The starting design was a nanobody that sat against a patch of loops on a bacterial ASCH domain-containing protein, using all three CDRs and part of its framework.

Target: MKTTNTSARERPILFSAPMVRAILNGTKTQTRRLVKLNMAGRVQRGAAKQWHIADPDAVAACPYGQPGDRLWVRETFIASRGYDELPPTKFGNKPLWYVADGEPDKARWWHLSDRRRPAIHMPRWACRIVLEVTGVRVERLQGISDADAGAEGVDRTNTSVAGYARERFRRLWASTGGDWDANPWVWAVEFKRLDTSARRGEG

Starting nanobody: EVQLVESGGGLVQPGRSLTLSCAASGSPSGLYGSGWYRQAPGKQRELVAAIYGGVTYYADSVKGRFTISRDNAKNSIYLQMNSLRPEDTALYYCARIALTPGGRDYWGQGTQVTVSS

A model of the two together, with the target as the first chain:
């Protein structure tokens, strides 16, 4: 369904370095995040509007937005050691190394700190990846198909084992502290990467 | 574009000093670091010293003996080389290295330093 939302929103979203790599190489086009339910089993949007989680309209409560909205990716990064005493908001628009890109070439990146800065401290000026939300679903975690698990960016190269990607996703979920056996409700957010060259603030 | 011209190389005895200079004609747009690299015959080019802002880097083999500095008014960088050893013999290159994706690096022609009795 196409909307004419002239108030499209941009919101932050955190990804680990492996998930950022999967976004950059095109294998990750979905992410699943826990639904927070109140004591009555409902989700809220503002003070007045609530839905039972099984209501199809509950997607309106998704904190990551609706189709057409944007997400700016926060990821772990490293700055010059000359800035070790400053928060990123105080030194702005300086060279950064994104941990997702692997080990920096010392012939070019000699000035980098040993200090990794966590994704939650990444300001907007440092963002290089912007996503457009293309779909939102509410579903049970364990209902993920093998195809959707592959779209989460996990290894799907072993095609001789049924459910291989789904099992890799279960391991990923557990490795981040999630409880797979609880089979919680999740927001399944679909997205595509936008051209980020206009958003880097370089030059 | 940016052109880099090194000077100050030569033949010196072990234990002596040299100062290399690198003058730039212009400034590249974008974020750049400056450095000295060297390449001895049959070896890979290696980073010797570099500077970005107030941060410096030195290869372990030259720490305590070499000092990089920058003079922004003259658009120049320098390498003070003290206590020279025969293993410092190499062709020394000045460089401006892009700190952004897709940026072009700029290299000088090199100046020869030979440390020999």

Numbering is sequential along each chain, not by an antibody scheme, and residues are the binder's unless marked as the target's. Leu47, Ala50, Tyr52 and Tyr57 gathered around target Trp110, while Leu31, Tyr52 and Leu99 covered target Pro95. In CDR3, Ile97, Ala98 and Asp105 held target Arg108. Every structure and outcome here was predicted by a model, with no binding ever measured.

The first step, p.Tyr52Asp with p.Val55Ala in CDR2, came out behind in the prediction. Tyr52 had rested on target Pro95 and Trp110, and Val55 on target Arg81 and His111. The variant could not be placed reliably, perhaps because both swaps removed nonpolar surface.

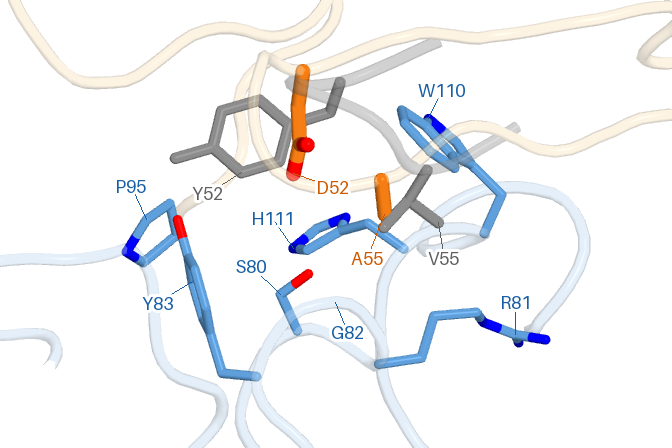
Swaps p.Tyr52Asp and p.Val55Ala near target Arg81, Pro95 and Trp110, with old side chains gray, new ones orange and target residues blue. Throughout, dashed lines are the polar contacts of just the one model drawn; the text goes by what most predictions agree on, which may be fewer bonds.

With p.Pro101Asp in CDR3, computed binding stayed about level. Neither residue made a lasting contact with the target, and the start remained the reference, the best design so far.

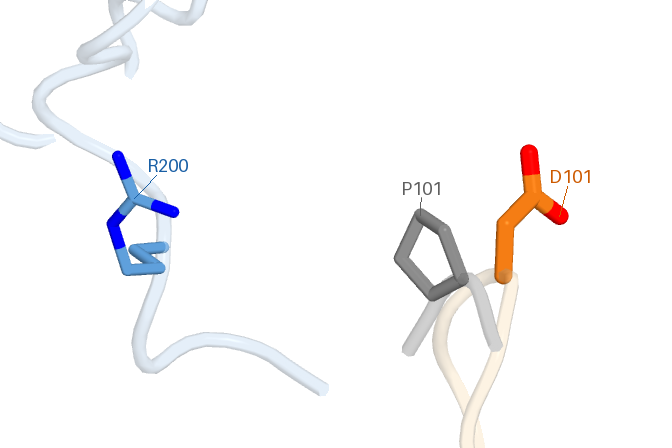
Swap p.Pro101Asp with target Arg200.

Combining p.Ala50Val, p.Tyr57Glu and p.Ala98Asp decreased predicted affinity. The two CDR2 residues had lain against target Trp110, and the Ala98 backbone had hydrogen-bonded to target Arg108. No dependable pose emerged, and the loss could not be pinned on one swap.

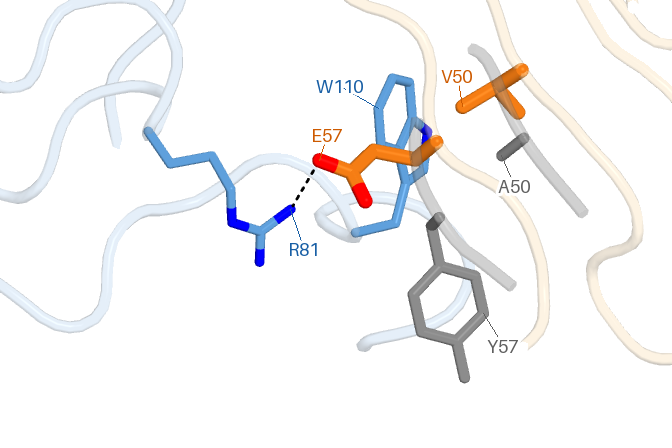
Swaps p.Tyr57Glu and p.Ala50Val near target Arg81 and Trp110.

The modelled interaction got weaker with p.Tyr52Ser and p.Asp105Gln. The pair removed the ring on target Pro95 and Trp110 and the charge paired with target Arg108, leaving the nanobody's position uncertain.

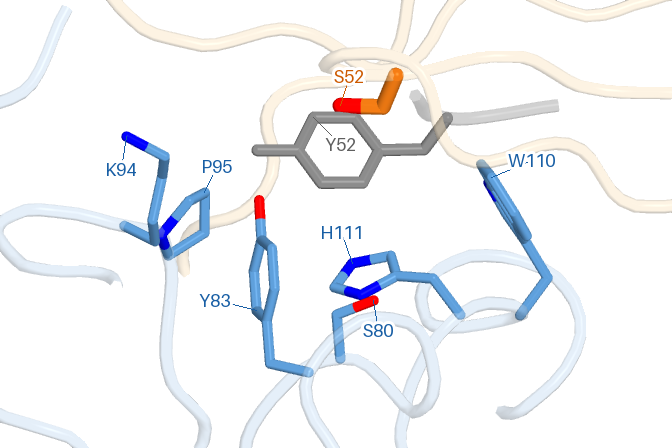
Swap p.Tyr52Ser beside target Pro95 and Trp110.

On its own, p.Tyr57Ile sent computed binding down. Tyrosine had leaned on target Trp110, and the variant found no convincing pose. A short, branched side chain probably covers a flat indole less well.

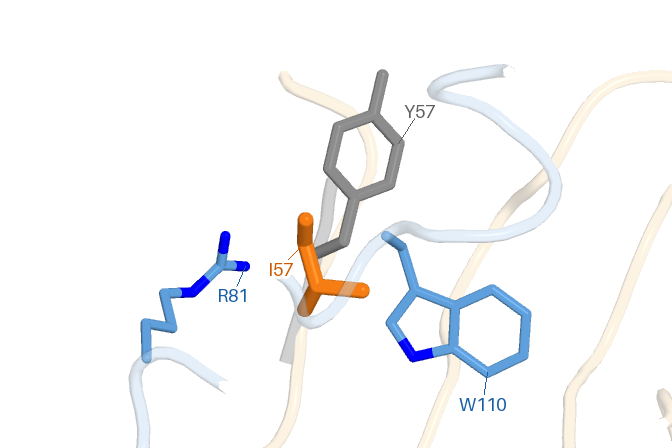
Swap p.Tyr57Ile with target Arg81 and Trp110.

Next, p.Gly53Glu in CDR2 increased predicted affinity. Glycine had offered no stable contact, whereas glutamate hydrogen-bonded to target Tyr83 and formed a salt bridge with target Lys94. A hydroxyl and an amine are natural partners for a carboxylate, and this design became the reference.

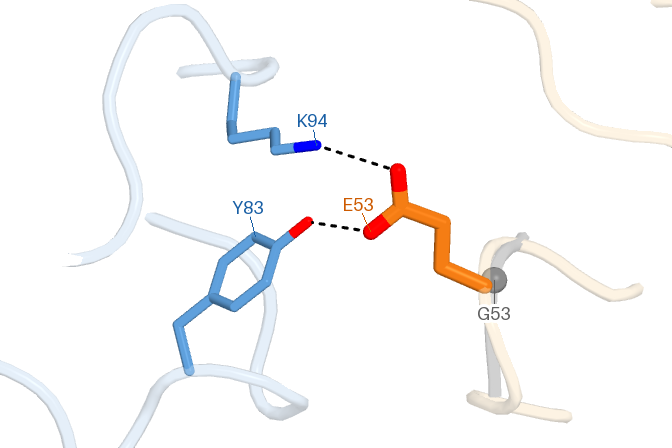
Swap p.Gly53Glu with target Tyr83 and Lys94.

The trio p.Leu31Val, p.Gly33Leu and p.Tyr57Arg came out about even in the prediction and was not kept. In CDR1, Val31 retained target Pro95 but lost target Lys94, while Leu33 reached target Arg108 and Trp110, where glycine had only grazed the latter. Arg57 still lay on that tryptophan, suggesting that a flat guanidinium can stand in for a ring. Gains and losses may have cancelled.

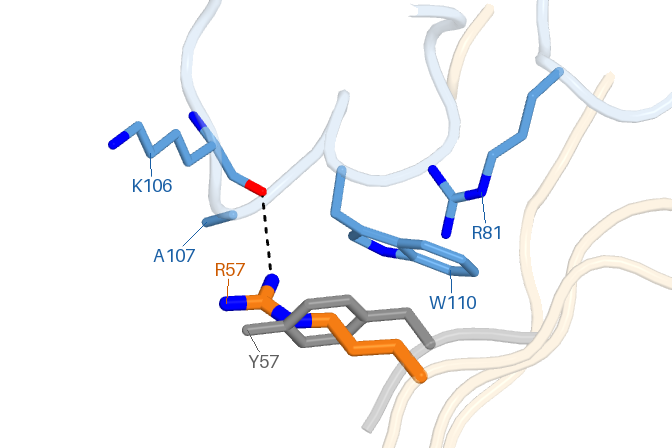
Swap p.Tyr57Arg near target Lys106 and Trp110.

Computed binding fell sharply with p.Ala50Tyr. The alanine methyl had sat against target Trp110, and the variant had no trustworthy placement. Most likely there was no room for a ring.

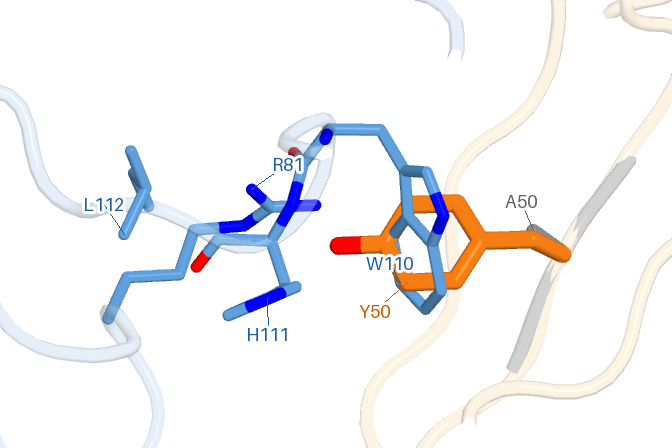
Swap p.Ala50Tyr laid onto the earlier design's pose, near target Trp110 and His111.

The CDR1 pair p.Gly30Asn and p.Leu31Tyr came out ahead in the prediction, and both were carried forward. Tyr31 kept leucine's contacts with target Lys94 and Pro95 and added a hydrogen bond to the backbone of target Asn93. Position 30 had no persistent partner before or after, which points toward the tyrosine, although neither swap was tested alone.

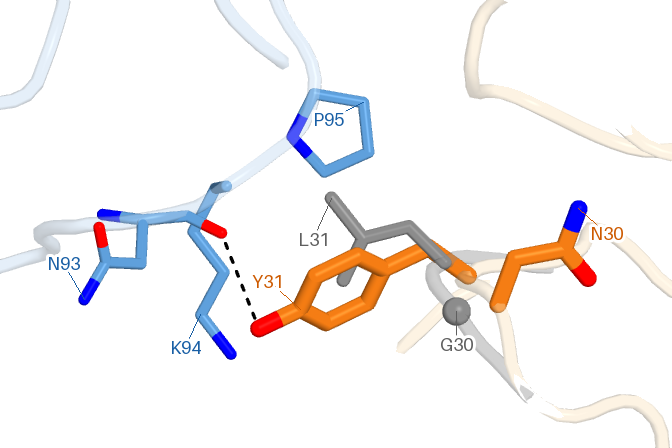
Swaps p.Leu31Tyr and p.Gly30Asn beside target Asn93, Lys94 and Pro95.

The p.Leu99Ala variant was expected to be a much weaker binder. Leucine had spanned target Pro95 and His111, but alanine reached only the proline. Neighbouring CDR3 residues picked up contacts, yet these apparently could not replace its hydrophobic bulk.

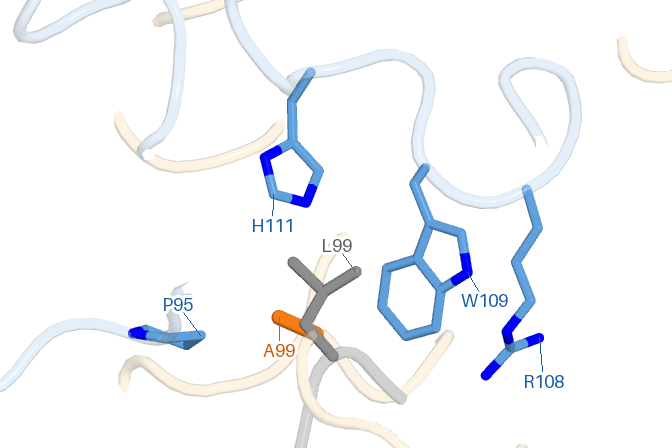
Swap p.Leu99Ala with target Pro95 and His111.

Predicted affinity decreased with p.Tyr52Trp. In this reference, tyrosine touched target Trp110 and His111, and tryptophan added target Ser80, Tyr83, Lys94 and Pro95. However, framework Tyr37 lost its hydrogen bond to the target Ala107 backbone, and Ile97 left target Arg108. The larger ring may have shifted the nanobody, so touching more did not mean fitting better.

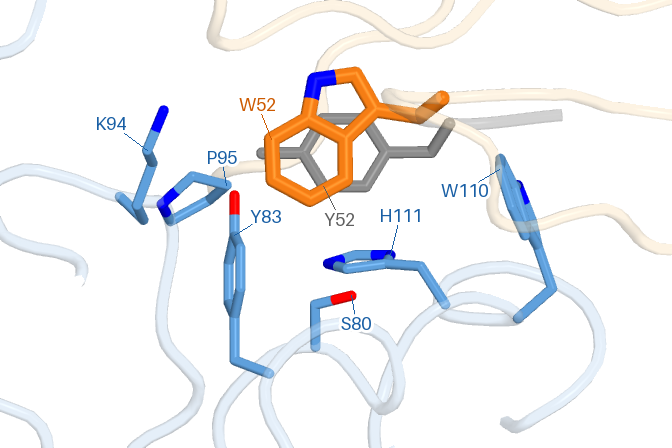
Swap p.Tyr52Trp among target Tyr83, Pro95, Trp110 and His111.

Pairing p.Tyr52Phe with p.Glu53Leu made the modelled interaction far weaker. Phe52 preserved the ring's contacts and added target Pro95. Leu53 still touched target Tyr83, but without the hydrogen bond or the salt bridge to target Lys94. Given the earlier gain from glutamate alone, that loss was a likely contributor, though the missing Tyr52 hydroxyl could also have mattered.

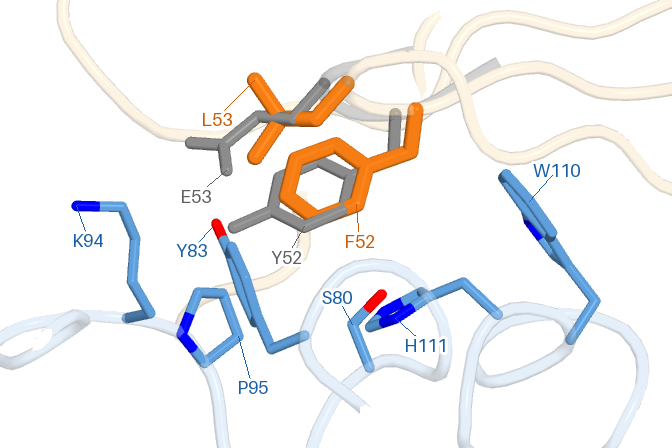
Swaps p.Tyr52Phe and p.Glu53Leu near target Tyr83, Lys94 and Trp110.

A step with p.Val55His, p.Tyr57Glu and p.Ile97Asp came out far behind in the prediction. Val55 had met target Arg81 and His111, Tyr57 target Trp110, and Ile97 target Arg108. No reliable pose remained, plausibly because these packing positions all became more polar at once.

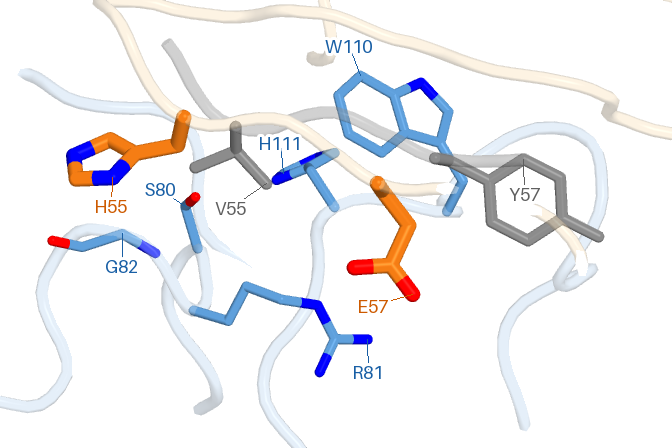
Swaps p.Val55His and p.Tyr57Glu near target Arg81, Trp110 and His111.

Computed binding was essentially unchanged by p.Ala98Ser, so alanine stayed. The hydrogen bond to target Arg108 came from the backbone, which serine supplied just as well.

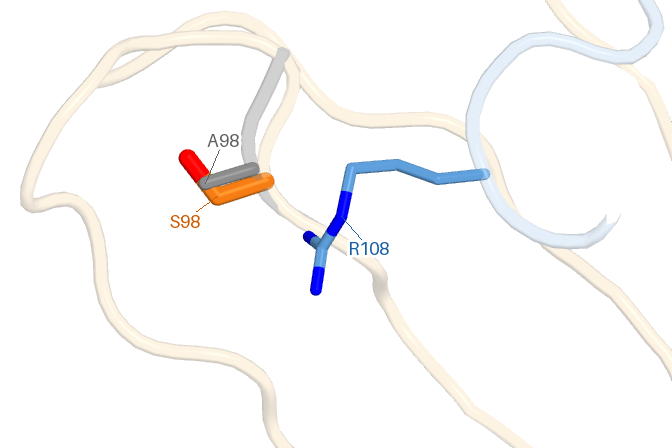
Swap p.Ala98Ser with target Arg108.

Together, p.Tyr31Phe, p.Tyr52His and p.Thr100Ile left predicted affinity about where it was and were set aside. Phe31 gave up the hydrogen bond to target Asn93 for broader packing that reached target Arg200 and Gly201. His52 kept target Trp110 but not His111, and Ile100 settled onto target Pro95, which threonine had only brushed. Extra packing may have offset the losses.

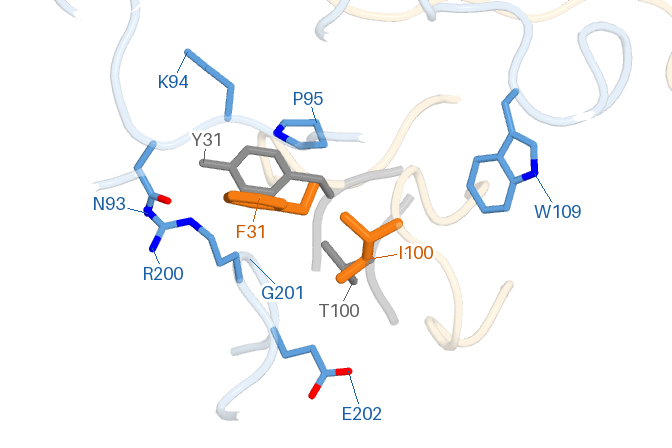
Swaps p.Tyr31Phe and p.Thr100Ile near target Asn93, Pro95 and Arg200.

The modelled interaction got stronger with p.Gly54Ser, p.Thr100Ile and p.Asp105Tyr, giving a new reference. Ile100 again put a nonpolar side chain on the ring of target Pro95. Ser54 just skimmed target Gly82, and Tyr105 gave up the salt bridge to target Arg108 without finding a steady partner. Elsewhere, Asn30 gained a hydrogen bond to the target Asn93 backbone, while framework Tyr37 and Leu47 lost contacts. Isoleucine looked helpful, but it had also appeared in a level result, so the credit belonged to the set.

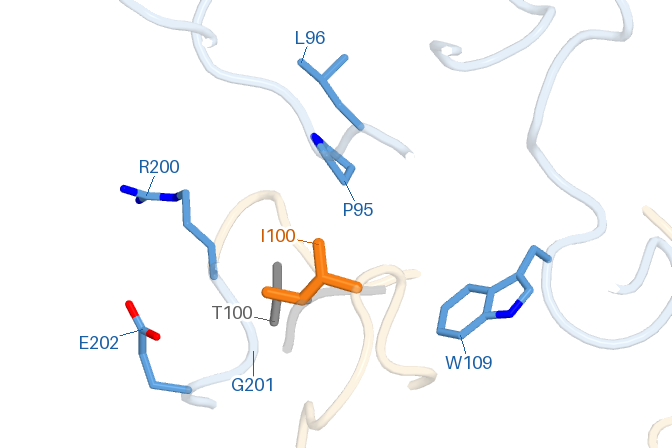
Swap p.Thr100Ile near target Pro95, Trp109 and Arg200.

With p.Tyr31Gly and p.Tyr52Phe, predicted affinity dropped steeply. Tyr31 had by now been lying against target Lys94, Pro95 and Arg200 and hydrogen-bonding to that arginine, whereas glycine scarcely reached the proline. Asn30 and Ile100 lost their contacts too. Phe52 kept its neighbours, so removing the CDR1 ring seemed the likelier cause.

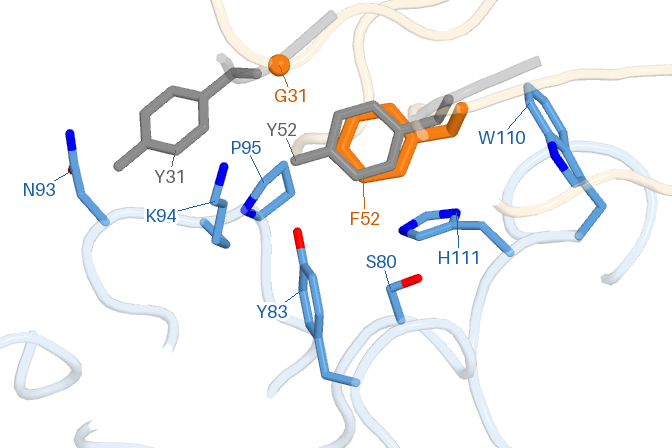
Swaps p.Tyr52Phe and p.Tyr31Gly near target Lys94, Pro95 and Trp110.

The p.Pro101Trp variant was expected to be a weaker binder. Proline, idle at the start, had come to rest on target Trp97 and Trp109, and tryptophan made only glancing contact with the latter. The compact, rigid ring probably suited the way CDR3 now sat.

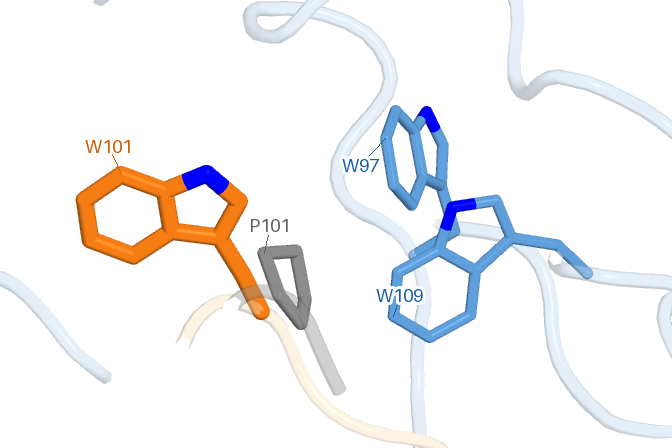
Swap p.Pro101Trp with target Trp97 and Trp109.

The best design overall carried p.Gly30Asn, p.Leu31Tyr, p.Gly53Glu, p.Gly54Ser, p.Thr100Ile and p.Asp105Tyr. It came out far ahead of the start in the prediction, with moderate confidence in its modelled interface.

Final nanobody: EVQLVESGGGLVQPGRSLTLSCAASGSPSNYYGSGWYRQAPGKQRELVAAIYESVTYYADSVKGRFTISRDNAKNSIYLQMNSLRPEDTALYYCARIALIPGGRYYWGQGTQVTVSS

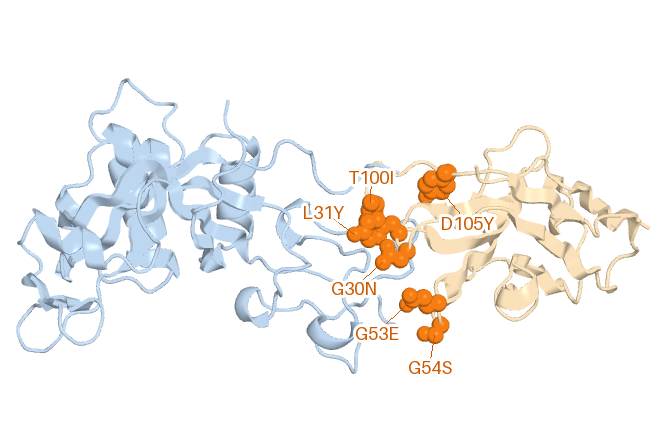
The final complex, with the target pale blue, the binder pale orange and side chains that differ from the start as orange spheres.

For this target, the predictions favored a binder that covered target Pro95 and Trp110 and added polar bonds nearby. That meant an aromatic ring at 31, a full-sized hydrophobic residue at 99, and glutamate at 53 to pair with target Tyr83 and Lys94, with likely support from Val55, Ile100 and Pro101. Around target Trp110, they preferred a small residue at 50, tyrosine at 52 and a flat side chain at 57, with His52 and Arg57 tolerated in combinations. The salt bridge from position 105 appeared dispensable in the final setting. They disfavored oversized rings at 50, 52 or 101, trimming 31 or 99, and combinations that put acids into the packing positions 52, 57 or 97.